# Nanobody mutations against a YtkA-like domain-containing protein

The target is a YtkA-like domain-containing protein from Bacillales.

Target sequence: MKKIAGFVLLAGILLTGCGSDNDWVANVQAPAQYIGEQELPITIEIKEQGQPVTGLQVKAQFEMKKMDHGKVEAMFTDGGNGTYTGKVKLPMGGEWLVNVNMSNGKRTEEQTLQFKTERVEAK

Starting nanobody, numbered sequentially along the chain: QVQLVESGGGLVQAGGSLRLSCAASGRTGRLAAMGWFRQAPGKEREFVAAIDVFFGTTYYADSVKGRFTISRDNAKNTVYLQMNSLKPEDTAVYYCAAGRRGRLELEETEYYNYWGQGTQVTVSS

This is the structural model for those sequences.
């Protein structure tokens, strides 16, 4: 089919979002299982051109991929090596989307990640 | 689609103050930053100030630091520019701008997706 896309307007030659090698690249790690009453520790690693990026402000919002249980938000603390840690209390296991917002004060970036975790019973 | 409407411009004597407002309406949930740029006759549009939506961090051009303050009313999706100690060289059309989530360099016009019509600020000596 068809295409395209058209539009618009104006303006200058703008190459916004054209895949700079200097983009911050985030990856999320979460435990494969958690006990439903406990906070889940989450780690986000952030790199630029393969090198750790430190000193960023990092905030993430968590929402279920297939069900609407609202959003859960967490701030992440820089461990000094490009690894940012946070804790979140999730209402259930399943597939989760993580919208990560990163800033150094004059530049902001957003990346959507996902992970899967299983809720297990304690005792 | 987001619409931006500026207000508060006008004529003021050097040393005076003005407060600009920019109200955002439409699908504002995807905005990551809002800011102000200005353009004097015969010059290129230049960065003035911006505020990050998620962290509330403000950033200013060197020429306005200490004189201008940007702030945001989260409930109203409105940003303000308080301009004190105005100088004739601050005379320009002031534009509000907003950028969507993704990568955004706060000083760079090309990262802002939405622009207002502009409001004139004239500082007389």
């Amino acid at each position: 089919m068809k295409k395209i896309a058209g539009f618009v307007l104006l303006a200058g030659i703008l190459l916004t979002g054209c895949g700079s090698d200097n983009d911050w690249v985030a990856n999320v790690q979460a435990p494969a299982q958690y006990i439903g009453e406990q906070e889940l520790p989450i780690t986000i690693e952030i790199k630029e051109q393969g090198q750790p990026v430190t000193g960023l402000q990092v905030k993430a919002q968590f929402e279920m991929k297939k069900m609407d249980h609202g959003k859960v938000e967490a701030m992440f603390t820089d461990g000094g090596n490009g690894t940012y840690t946070g804790k979140v209390k999730l209402p259930m296991g399943g597939e989760w989307l993580v919208n990560v917002n990163m800033s150094n004060g004059k530049r902001t970036e957003e990346q959507t990640l996902q992970f899967k975790t299983e809720r297990v019973e304690a005792k | 689609q987001v619409q931006l409407v500026e207000s508060g411009g006008g004529l003021v004597q050097a040393g005076g103050s003005l407060r600009l407002s920019c109200a955002a309406s439409g699908r504002t949930g995807r905005l990551a930053a809002m800011g102000w740029f200005r353009q004097a006759p015969g010059k290129e549009r230049e960065f003035v100030a911006a505020i990050d939506v998620f962290f509330g961090t403000t950033y200013y051009a060197d020429s306005v630091k200490g004189r201008f303050t940007i702030s945001r009313d989260n409930a109203k999706n409105t940003v303000y520019l308080q301009m004190n100690s105005l100088k004739p060289e601050d005379t320009a059309v002031y534009y509000c701008a907003a950028g969507r989530r993704g990568r955004l360099e706060l000083e760079e016009t090309e990262y802002y997706n939405y622009w207002g019509q502009g409001t004139q600020v004239t500082v007389s000596s």

All structures and outcomes here come from computed predictions, not from measurements of affinity.

Step 1. Variant Y59S with Y111L on the binder; predicted affinity falls sharply relative to the template, the best design so far. The binder's Y59, in CDR2, rests against target K106, while its Y111, in CDR3, makes no lasting contact. The variant cannot be placed reliably on the target. Serine may be too short to cover the lysine, but either mutation could be responsible.

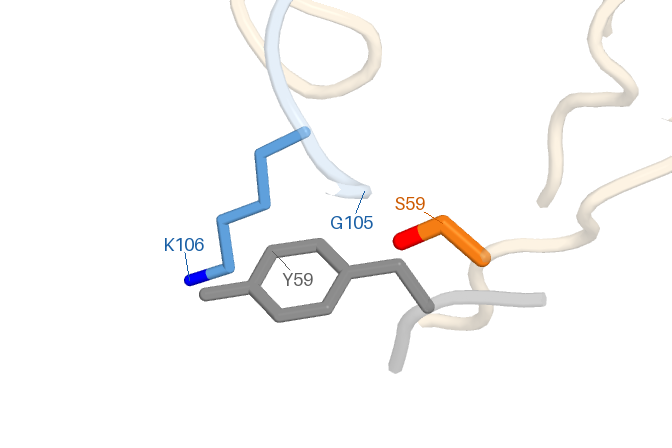
Y59S beside target G105 and K106, with the old side chain gray, the new one orange and the target's residues blue. Only one of the repeated predictions is pictured each time, with dashes for its possible hydrogen bonds; the discussion ignores those that don't recur across predictions.

Step 2. If D52Y goes ahead, the template is expected to remain by far the better binder. The binder's D52, in CDR2, only grazes target S103 and T108, yet tyrosine here leaves no dependable model of the complex. A large ring probably does not fit beside these small polar residues.

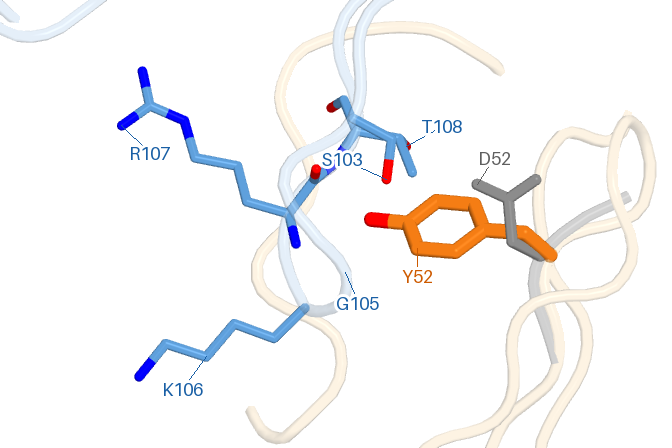
D52Y overlaid on the template's pose, near target S103, K106 and T108.

Step 3. Here's the takeaway for R103F: predicted binding deteriorates severely. The binder's R103, in CDR3, forms salt bridges with target D23 and E109, despite the like charge of target R107 nearby. Phenylalanine cannot pair with acidic side chains, which may be why the variant finds no clear binding position.

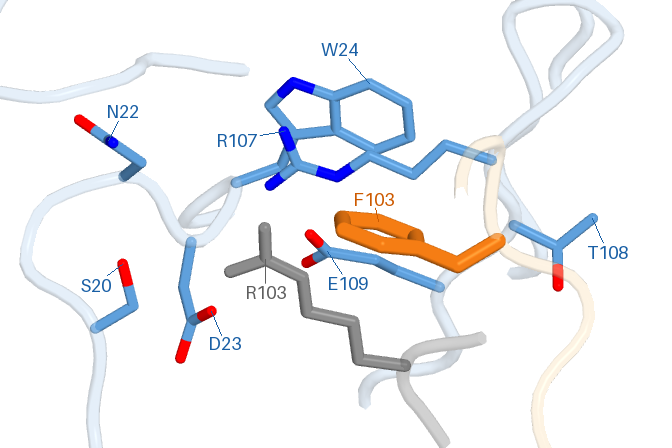
R103F overlaid on the template's pose, near target D23, R107 and E109.

Step 4. Variant F55L with R103Y on the binder; modelled affinity drops far below the template's. The binder's F55, in CDR2, lies across target strand residues Q57, V58, K59, N101 and S103. Leucine offers that surface less to pack against, and tyrosine removes the charge that pairs with target D23 and E109. The resulting complex is uncertain, and the two effects cannot be separated here.

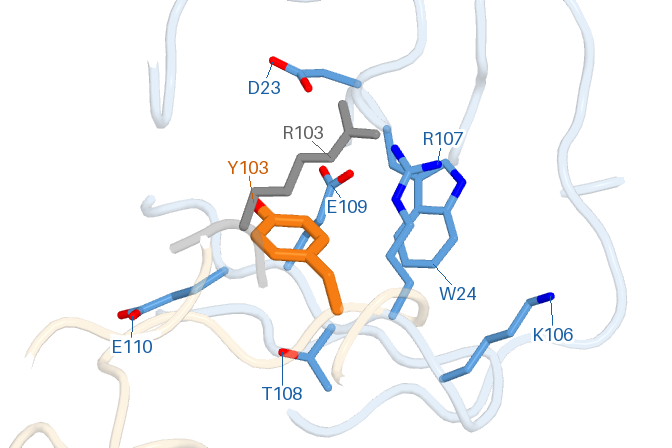
R103Y overlaid on the template's pose, near target D23, R107 and E109.

Step 5. If F55V goes ahead, the template is predicted to stay well in front. No convincing complex forms with valine. The phenyl ring of the binder's F55 spans neighbouring target strands, from Q57 and K59 across to N101 and S103, and a short branched side chain probably cannot cover that patch.

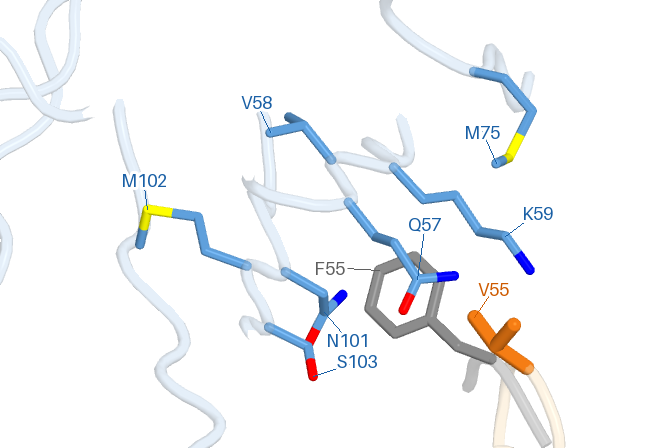
F55V overlaid on the template's pose, facing target Q57, K59, N101 and S103.

Step 6. Here's the takeaway for L104Q: computed binding weakens greatly. The binder's L104, in CDR3, hydrogen-bonds to target T108 backbone to backbone. Glutamine could in principle keep that bond, so the contact does not explain why the variant's placement becomes unreliable. A flexible polar side chain may support this stretch of CDR3 less well than a hydrophobic one.

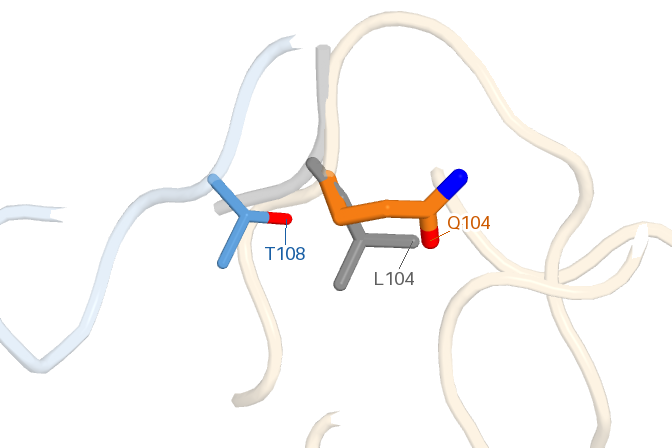
L104Q beside target T108.

Step 7. Variant F54L with F55V on the binder; predicted affinity is much lower than the template's. The binder's F54, in CDR2, hydrogen-bonds through its backbone to target K59 and leans on target N101. With both rings replaced, the binding arrangement is unresolved. F55V alone already has this effect, so the result says little about leucine at position 54.

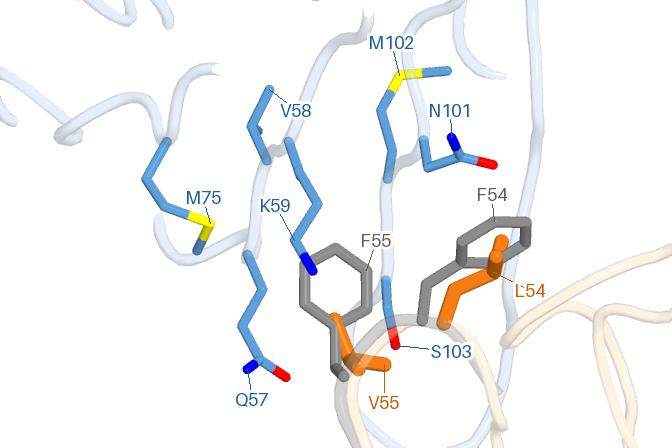
F54L and F55V overlaid on the template's pose, near target Q57, K59, N101 and S103.

Step 8. If L106N goes ahead, the template is expected to be the far stronger binder. The binder's L106, in CDR3, makes a backbone-to-backbone hydrogen bond with target loop residue K106 and also packs against it. The asparagine variant has no well-defined position on the target. A polar amide is probably a poorer partner than leucine for the hydrocarbon part of the lysine.

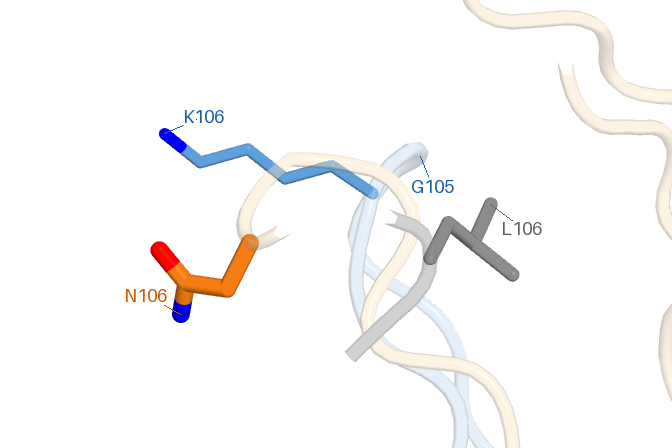
L106N overlaid on the template's pose, beside target G105 and K106.

Step 9. Here's the takeaway for R101Y: predicted binding suffers badly. The binder's R101, in CDR3, lies against target E110 and forms a salt bridge with it. Tyrosine leaves the complex in doubt. Its ring could still offer packing, so the missing positive charge is a likely cause.

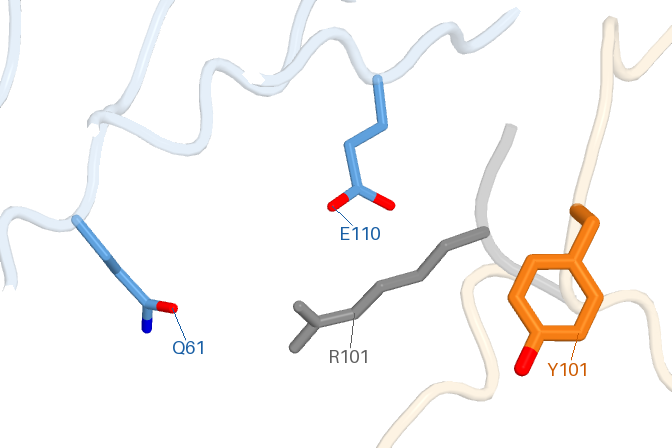
R101Y overlaid on the template's pose, near target Q61 and E110.

Step 10. Variant L104V on the binder; predicted affinity rises relative to the template. Valine keeps the backbone pairing with target T108 and adds packing against that residue, while the binder's D52 gains a hydrogen bond to the same threonine. Valine is compact, hydrophobic and β-branched, which may suit a segment running alongside a target strand better than leucine or glutamine does. L104V joins the template.

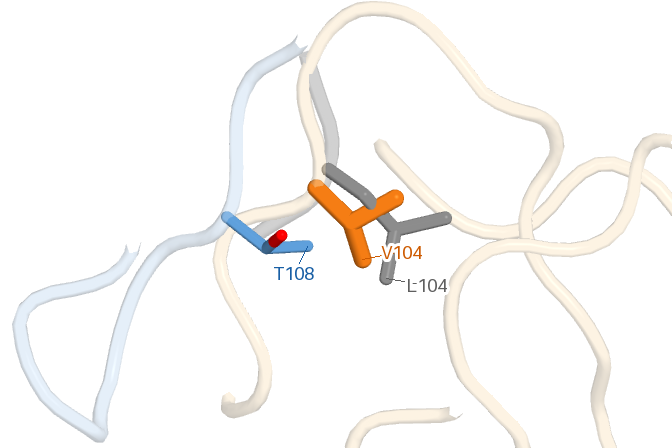
L104V beside target T108.

Step 11. If L106Y goes ahead, the new template is predicted to remain much the better binder. Leucine at binder position 106 provides backbone pairing and packing with target K106, whereas tyrosine yields no trustworthy complex. Together with L106N, this suggests that the site prefers a medium-sized aliphatic side chain to either a small polar one or a large ring.

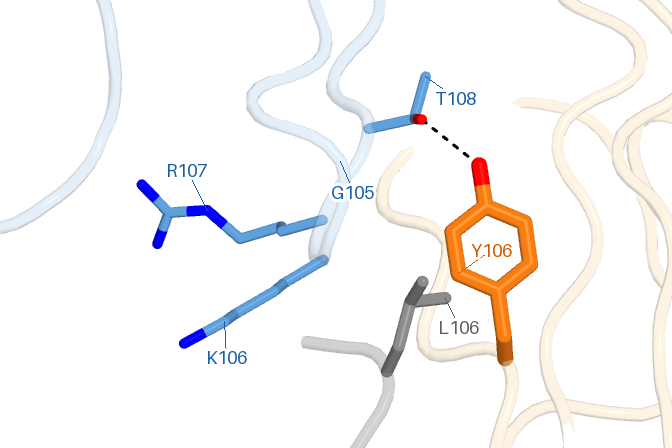
L106Y beside target G105, K106, R107 and T108.

Step 12. Here's the takeaway for F54I: modelled binding improves. Like phenylalanine, isoleucine hydrogen-bonds through its backbone to target K59 and packs against target N101, so the ring is dispensable here. The binder's D52 switches its hydrogen bond from target T108 to target S103. That may reflect a subtle reseating of CDR2, but the contacts do not clearly explain the gain. F54I is carried forward with L104V.

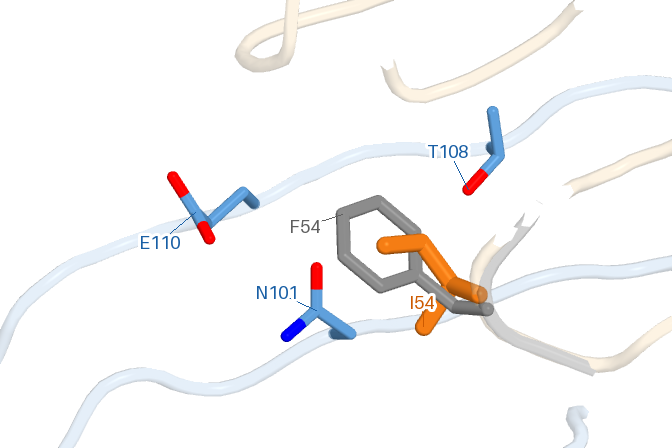
F54I near target N101, T108 and E110.

Step 13. Variant V104L with E105D on the binder; computed affinity falls a long way below the template's. Restoring leucine keeps the backbone bond to target T108 but gives up the packing there. The binder's E105, in CDR3, forms a salt bridge with target R107, whereas D105 in this variant only rests against it. The binder's R103 also loses a hydrogen bond to target N22. Undoing the favorable valine probably contributes, though this step cannot apportion the loss.

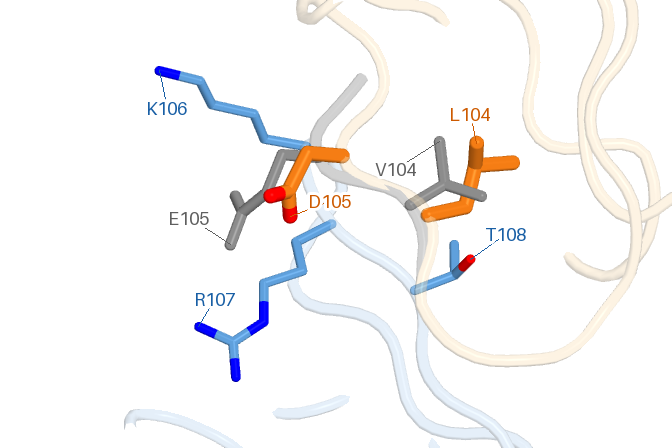
V104L and E105D beside target K106, R107 and T108.

Step 14. If F55L goes ahead, the template is expected to keep a wide lead. The binder's F55 by now touches target M102 as well as Q57, V58, K59, N101 and S103. Leucine, this time as the only mutation, again leaves the binder without a reliable placement. Since valine fares similarly, hydrophobicity alone seems insufficient, and the broad, flat ring is probably what fits.

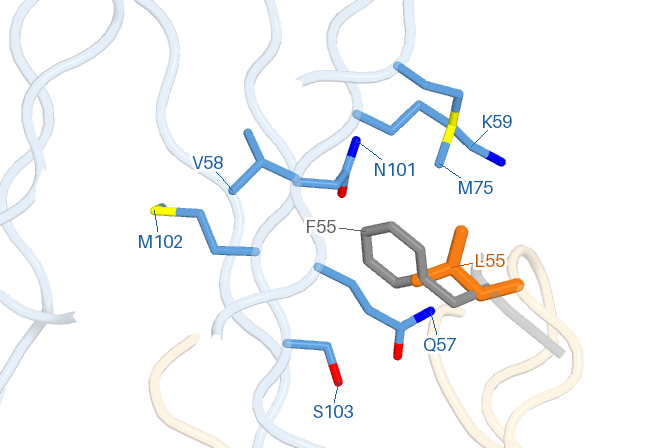
F55L overlaid on the template's pose, facing target Q57, K59, N101, M102 and S103.

Step 15. Here's the takeaway for R103W: predicted binding deteriorates. In the template, the binder's R103 hydrogen-bonds to target S20 and N22 and forms salt bridges with target D23 and E109. Tryptophan packs against target D23, R107 and E109 but makes none of those polar bonds. The penalty is milder than for phenylalanine, although the templates differ. Packing and relief from the like charge of target R107 apparently do not make up for arginine's bonds.

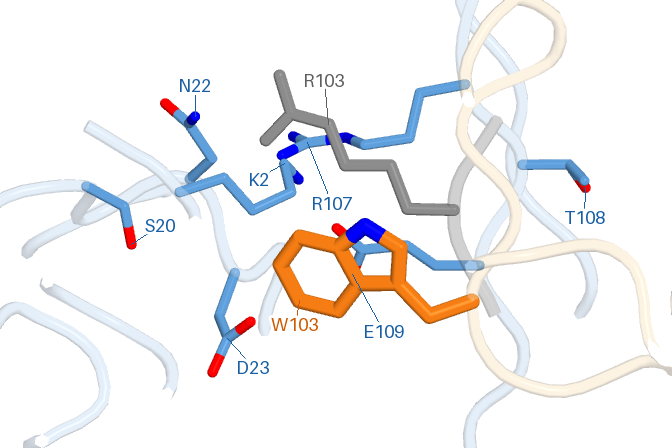
R103W among target S20, N22, D23, R107 and E109.

Step 16. Variant D52N on the binder; predicted affinity decreases relative to the template. Asparagine hydrogen-bonds to target T108, whereas aspartate bonds to target S103. Elsewhere, the binder's F55 trades contact with target M102 for M75, its R101 gains a hydrogen bond to target N99, and its R103 loses the one to target N22. The binder's G102 still bonds to target E110, but no longer backbone to backbone. Asparagine and tyrosine both fall short, so a small charged acceptor may seat the binder best.

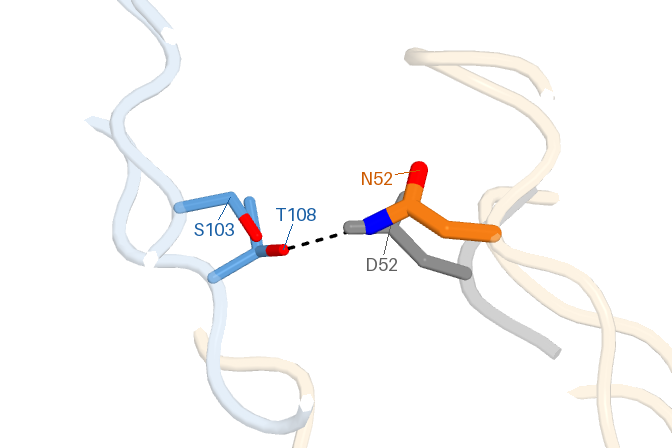
D52N beside target S103 and T108.

Step 17. If E105D and E108D go ahead, the template is predicted to be outperformed. The binder's D105 keeps both the packing and the salt bridge with target R107, so aspartate can reach the arginine in this setting, unlike in step 13. Binder position 108, in CDR3, has no persistent target contact before or after. The binder's D52 regains its hydrogen bond to target T108. Neither mutation is tested alone, so the gain belongs to the pair, and both are kept.

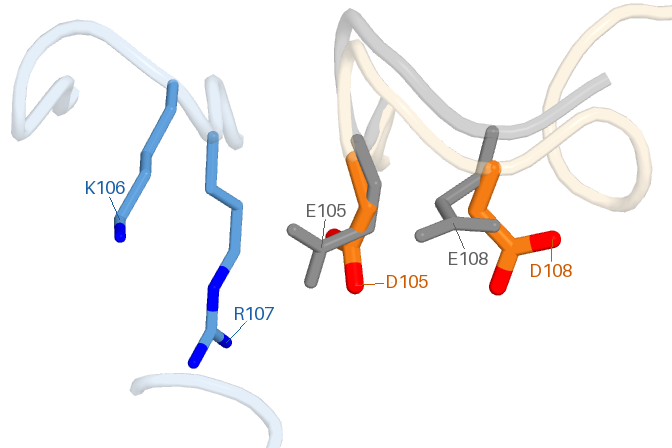
E105D and E108D, with target K106 and R107.

The best design overall carries F54I, L104V, E105D and E108D. It is predicted to bind far better than the starting nanobody, and its interface is modelled with confidence.

Final sequence: QVQLVESGGGLVQAGGSLRLSCAASGRTGRLAAMGWFRQAPGKEREFVAAIDVIFGTTYYADSVKGRFTISRDNAKNTVYLQMNSLKPEDTAVYYCAAGRRGRVDLEDTEYYNYWGQGTQVTVSS

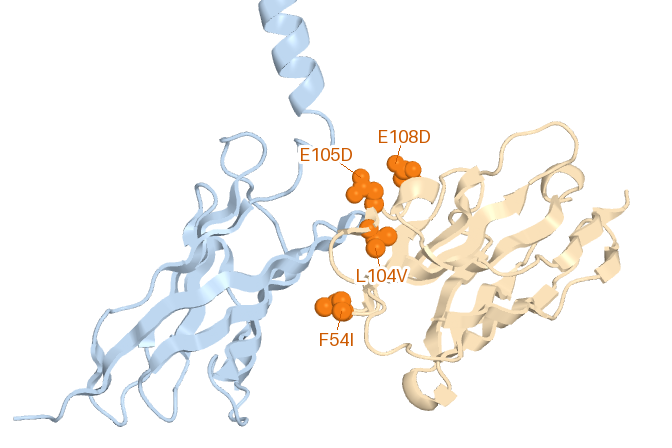
The final complex, with the target pale blue, the binder pale orange and the side chains that differ from the start as orange spheres.

Against this target, the predictions favor a CDR3 that runs alongside the target's K106 to E110 segment, with binder G102, V104 and L106 pairing backbone to backbone with target E110, T108 and K106 respectively. Valine is the preferred side chain at binder position 104, and leucine at 106. Complementary charges accompany this pairing: binder R101 meets target E110, binder R103 meets target D23 and E109, and an acidic residue at binder position 105 meets target R107. In the final model, binder R30 in CDR1 also forms a salt bridge with target E110, though no step tests it.

In CDR2, the predictions favor phenylalanine at binder position 55 across the target's strands, isoleucine at 54 against target N101, and aspartate at 52, which ends up bonded to both target S103 and T108. Binder T57 hydrogen-bonds to target Q57 and binder Y59 rests on target K106, but neither is tested alone.

On the binder, the predictions argue against shrinking F55 to leucine or valine, replacing R101 or R103 with an aromatic residue, and swapping D52 for asparagine or tyrosine. They also disfavor glutamine at 104 and asparagine or tyrosine at 106. The predicted gains come from conservative mutations that keep each side chain's hydrophobic or acidic character while adjusting its size and shape.